Mutations in a nanobody directed at ribosomal protein bS6

A tryptophan on a strand of the target offered a broad aromatic surface to the binder, in a site where hydrophobic and charged side chains lay close together. The target was small ribosomal subunit protein bS6 from an unclassified Hydrogenobaculum, and the binder was a nanobody of 112 residues. All structures and binding outcomes were computed, and none was measured experimentally.

Target sequence: MSSKHYRAQRMYESVVVFKPTLTEDEYNTKLNEVKDFIAKKGGNIVHEEDWGTKNLAYKISGFGHGRYHFFKIFSTNPQLPNDLDFYYKINEDVIRWLNILSKETNEEKVSQ

Starting nanobody: EVQLVESGGGLVQAGGSLRLSCVASGIIDSLDYMAWYRQPPGNERDWVATILLDELLEADSVKGRFTVSRDNAKNTLYLQMNSLEPEDTATYYCWDMQNGIWGQGTLVTVSS

Residues were numbered sequentially along each chain, without an antibody scheme. The tryptophan, target W51, lay against binder W47, T50 and L57, while the binder's CDR3 reached toward the target loop around K103. Each variant carried one mutation in the working design, the best binder so far, which was initially the starting nanobody.

1. The first mutation was N to Y at position 99 in CDR3, where the asparagine hydrogen-bonded to target K103. Predicted binding strength seemed far lower than for the working design. No reliable binding mode emerged, perhaps because a bulky ring was a poor partner for the lysine.

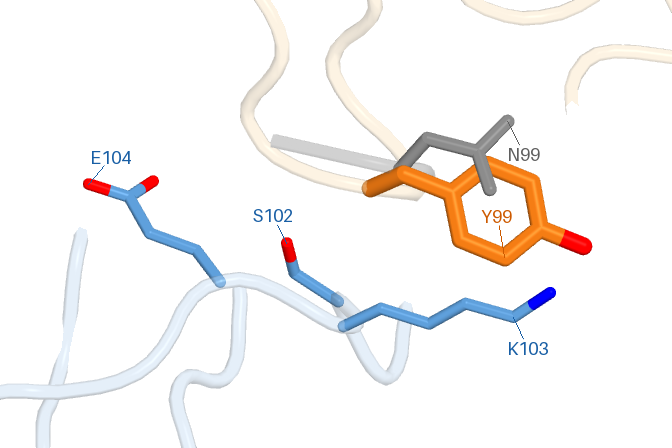
N to Y at position 99, overlaid on the earlier pose near target S102, K103 and E104, with the old side chain gray, the new one orange and target residues blue. Throughout, dashed lines are the polar contacts of just the one model drawn; a bond that most other predictions lack is treated as absent in the text.

2. The neighbouring CDR3 glycine, which only grazed target S102 and E104, was mutated from G to D at position 100. For predicted binding, this was strongly detrimental. The complex could not be modelled with confidence. Aspartate may have crowded the loop and been repelled by E104.

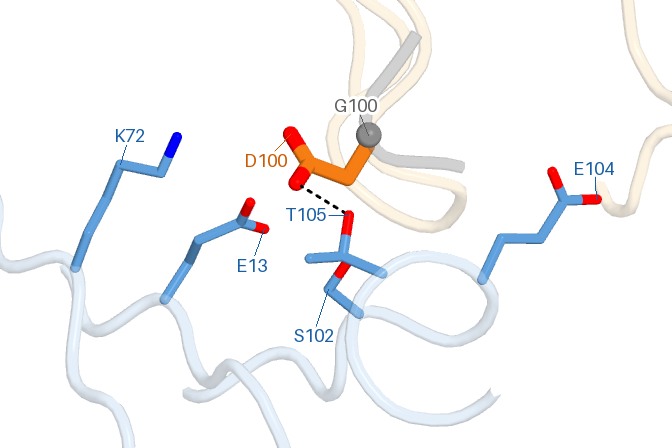
G to D at position 100, with target E13, K72, S102 and E104.

3. In CDR2, L to M at position 57 replaced a leucine resting against target W51, K54 and Y68. The predicted complex was likely much looser than with the working design, and its geometry was uncertain. Since methionine is also hydrophobic, the branched shape of leucine probably mattered.

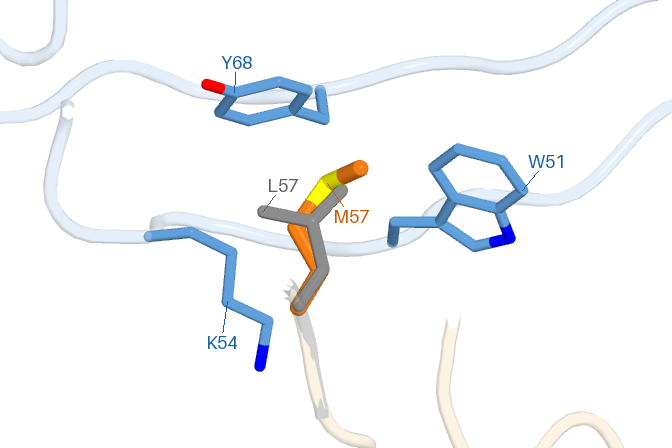
L to M at position 57, overlaid on the earlier pose beside target W51, K54 and Y68.

4. The same leucine, with its contacts to target W51, K54 and Y68, was next mutated from L to S at position 57. Computed binding strength seemed far below that of the working design. No dependable pose was found; a small polar serine would presumably leave the aromatic rings uncovered.

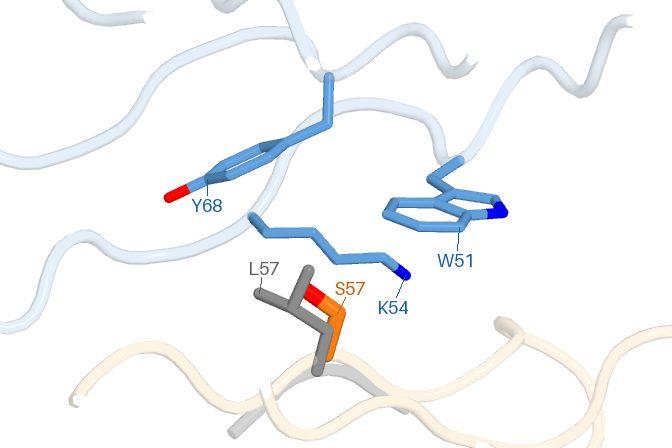
L to S at position 57, overlaid on the earlier pose beside target W51, K54 and Y68.

5. The mutation E to S at position 55 removed a CDR2 glutamate that lay against target R96 and formed a salt bridge with it. It was predicted to be highly detrimental to binding. The binder's placement became uncertain, plausibly because neutral serine could not balance the arginine's charge.

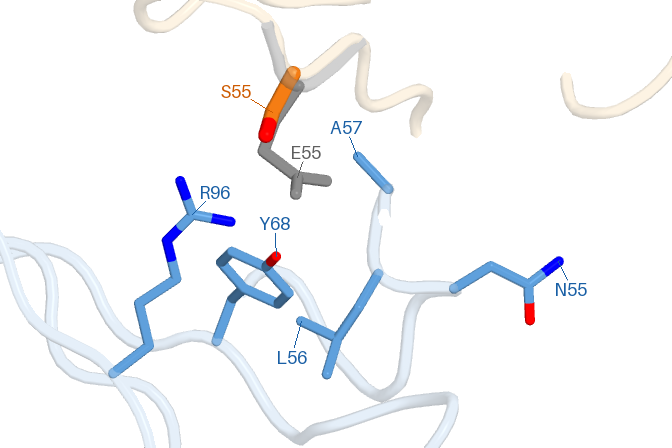
E to S at position 55, overlaid on the earlier pose near target A57, Y68 and R96.

6. In CDR3, W to M at position 95 replaced a tryptophan lying across target E13, F70 and K72. The modelled complex was likely far looser than with the working design. No convincing arrangement was obtained, suggesting that a flexible chain could not substitute for the flat indole ring.

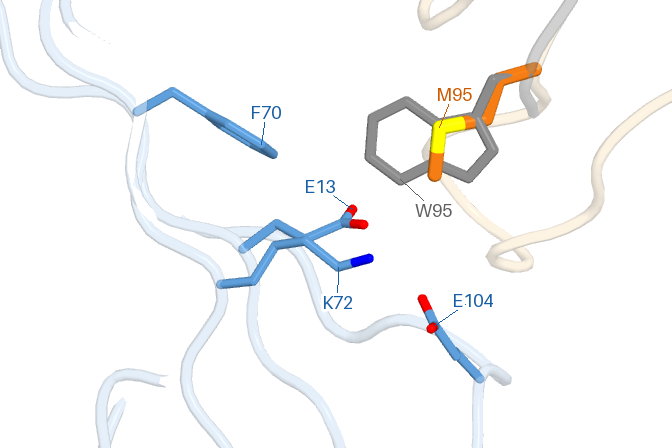
W to M at position 95, overlaid on the earlier pose with target E13, F70 and K72.

7. The mutation W to I at position 95 put a branched side chain in place of the ring contacting target E13, F70 and K72. Predicted binding strength seemed much lower than for the working design, again without a reliable pose. Hydrophobicity alone apparently did not suffice, and a large aromatic surface was probably needed.

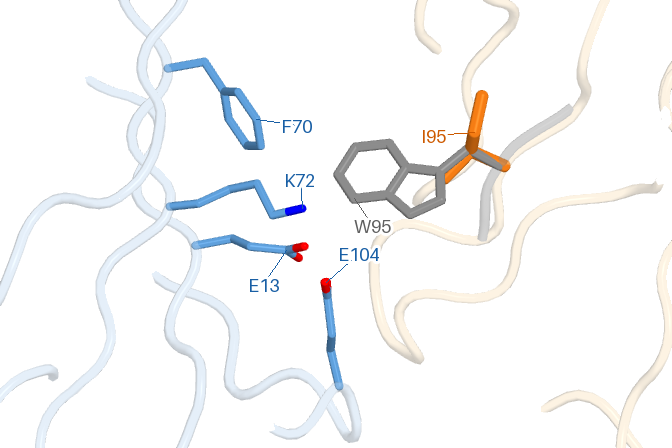
W to I at position 95, overlaid on the earlier pose with target E13, F70 and K72.

8. In CDR1, Y to I at position 33 replaced a tyrosine set against target L98 and I100. For computed binding, the mutation was severely detrimental. The binding mode was unresolved; the shorter isoleucine may have failed to reach across this hydrophobic patch.

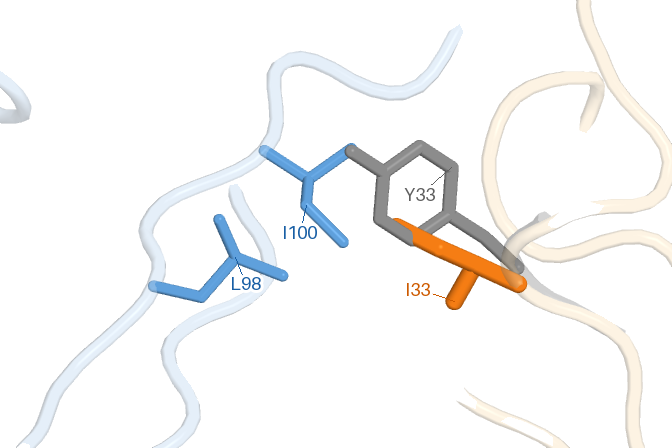
Y to I at position 33, overlaid on the earlier pose beside target L98 and I100.

9. The mutation G to S at position 100 added a small side chain where glycine had skimmed target S102 and E104. The predicted complex was likely looser than with the working design. Serine made only glancing contact with target M11, S102 and K109, while binder I101 and Q104 newly met target K109 and Q112, respectively. These gains did not explain the decline, which may have reflected a need for glycine's backbone freedom.

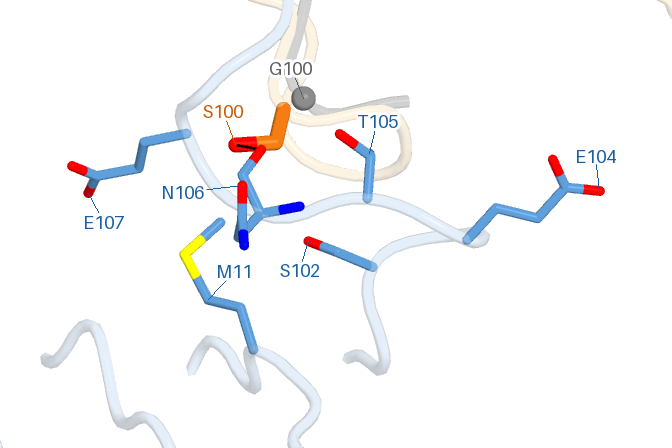
G to S at position 100, with target M11, S102 and E104.

10. The mutation N to E at position 99 replaced the amide that hydrogen-bonded to target K103. Predicted binding strength seemed higher than for the working design. Glutamate lay along K103 and formed a salt bridge with it, so complementary charge was the likely benefit. This variant became the working design.

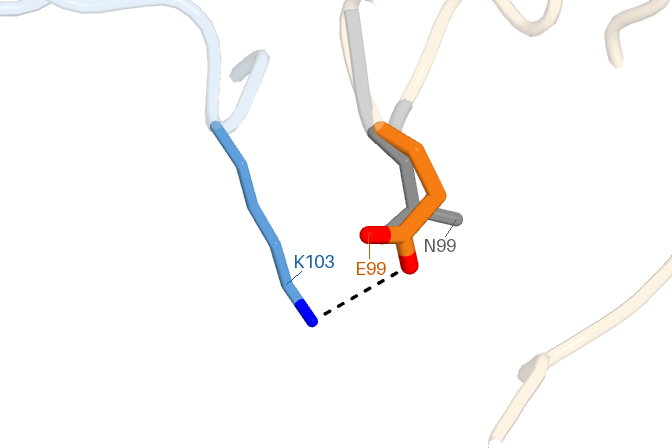
N to E at position 99, with target K103.

11. The mutation E to R at position 55 reversed the charge of a glutamate that now hydrogen-bonded to target Y68, besides packing and pairing with R96. Its predicted effect on binding was strongly detrimental. No trustworthy pose resulted, consistent with repulsion between the two arginines.

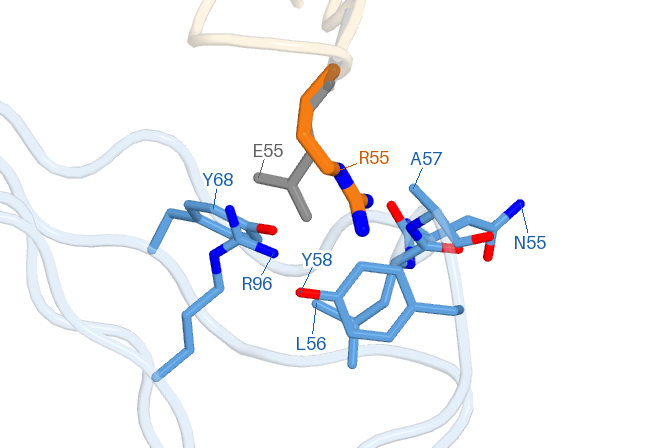
E to R at position 55, overlaid on the earlier pose near target A57, Y68 and R96.

12. The mutation G to M at position 100 introduced a long side chain where glycine had brushed target S102 and E104. The computed complex was likely much looser than with the working design, and could not be placed confidently. Acidic, small polar and hydrophobic replacements had all fared poorly, implying limited room or a backbone shape suited to glycine.

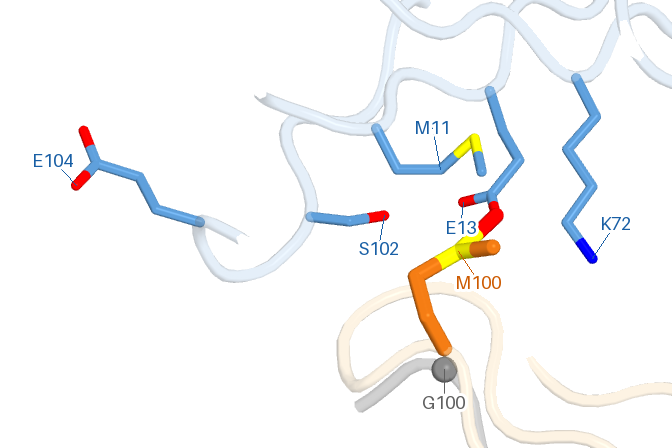
G to M at position 100, with target E13, K72, S102 and E104.

13. The mutation E to D at position 55 shortened the acidic residue that engaged target Y68 and R96. Predicted binding strength seemed greater than for the working design. Aspartate gave up the packing against R96, but kept the salt bridge and the Y68 hydrogen bond, and added a hydrogen bond to the backbone of target A57. The shorter chain probably positioned its carboxylate better among these partners. The variant, which retained binder E99, became the working design.

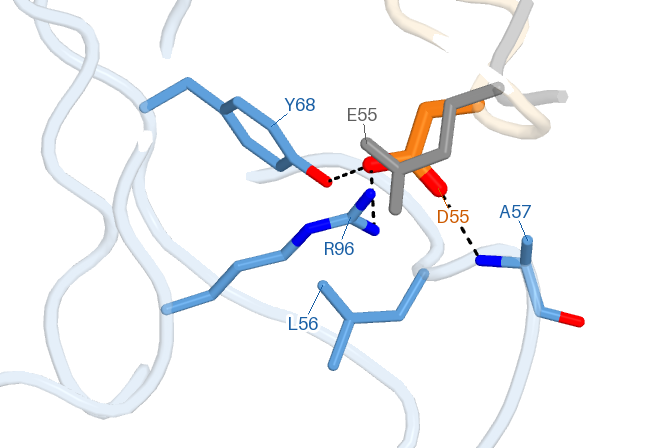
E to D at position 55, with target L56, A57, Y68 and R96.

14. The mutation L to D at position 57 placed an acid where leucine had nestled against target W51, K54 and Y68. For predicted binding, it was highly detrimental, and no credible pose was recovered. Any attraction to K54 apparently could not make up for the loss of leucine's close nonpolar fit.

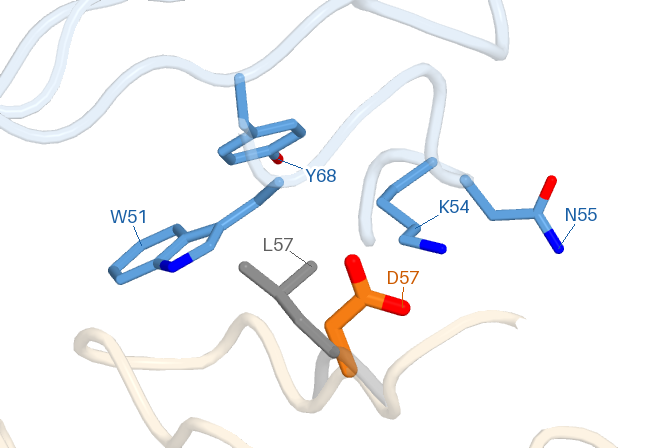
L to D at position 57, overlaid on the earlier pose beside target W51, K54 and Y68.

15. The mutation D to V at position 55 removed the carboxylate linking target R96, Y68 and the A57 backbone. The modelled complex was likely far looser than with the working design, and its arrangement was doubtful. Valine's side chain can form neither salt bridges nor hydrogen bonds, which supported the inference that this position needed an acid.

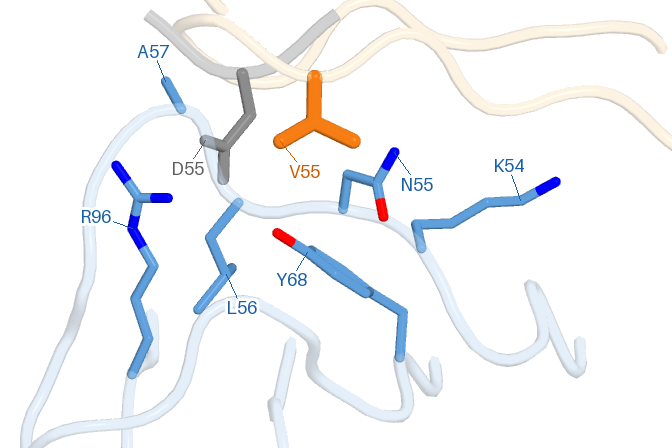
D to V at position 55, with target A57, Y68 and R96.

16. The mutation Y to M at position 33 replaced a tyrosine that, in the working design, rested on target I100. Expected binding strength seemed much lower than for that design, with no well-defined pose. As isoleucine had also fared badly, the rigid ring or its hydroxyl probably mattered, although the modest contact did not fully explain the loss.

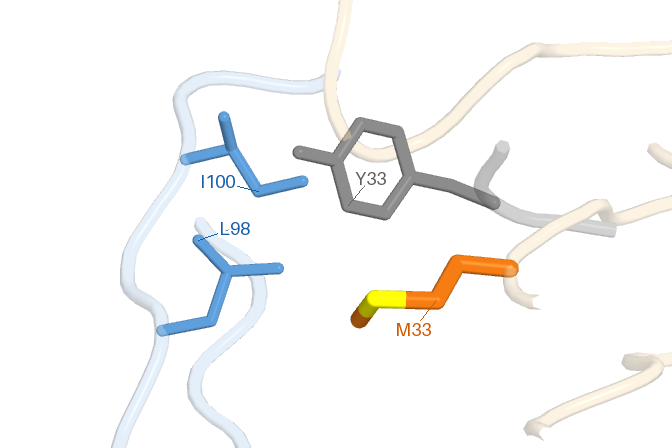
Y to M at position 33, with target L98 and I100.

17. In CDR2, L to F at position 52 enlarged a residue seated against target V15, Y68 and L98. The mutation was predicted to be detrimental to binding. Phenylalanine kept those partners and reached target R96, while binder Y33 moved from target I100 to L98, and binder D55 gained packing on target L56 and Y68. However, binder W47 lost contact with target K54, and binder L53 with target L98. The larger ring may have displaced its neighbours.

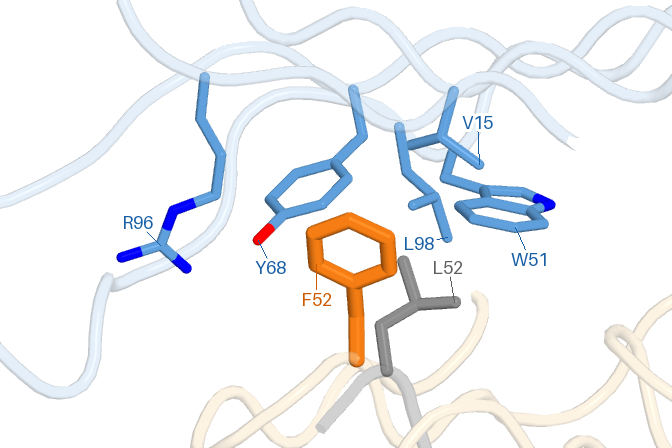
L to F at position 52, with target V15, Y68, R96 and L98.

The best design overall was variant 13, which combined N to E at position 99 with E to D at position 55. Its interface was modelled with confidence, and it was predicted to bind far better than the starting nanobody.

Final nanobody: EVQLVESGGGLVQAGGSLRLSCVASGIIDSLDYMAWYRQPPGNERDWVATILLDDLLEADSVKGRFTVSRDNAKNTLYLQMNSLEPEDTATYYCWDMQEGIWGQGTLVTVSS

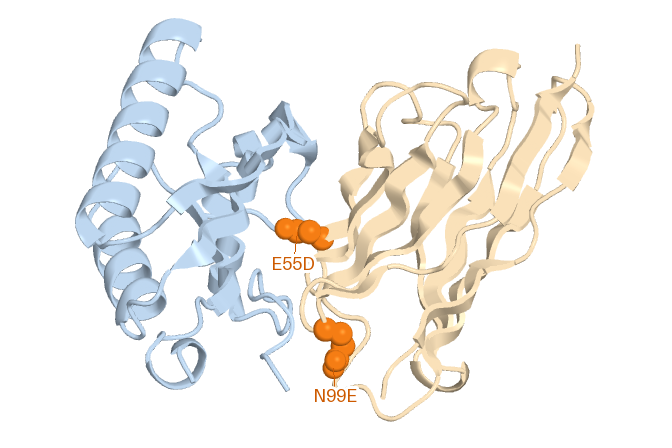
The whole final complex, with the target pale blue, the binder pale orange and the side chains that differ from the start as orange spheres.

For this target, the predictions favored closely fitted hydrophobic side chains supported by acids facing basic residues. On the binder, they favored aspartate at 55 for target R96, Y68 and the A57 backbone, and glutamate at 99 for target K103. Packing was best served by leucine at 57 against target W51, K54 and Y68, leucine at 52 against V15, Y68 and L98, tryptophan at 95 against E13 and F70, and tyrosine at 33 against I100. Other contacts, including binder Y37 with target E49, W47 with W51, and D60 with K54, persisted but were not tested by mutation. The predictions argued against neutral or positive residues at binder position 55, aliphatic replacements at 33 and 95, bulky rings at 52 and 99, and giving up either the leucine at 57 or the glycine at 100.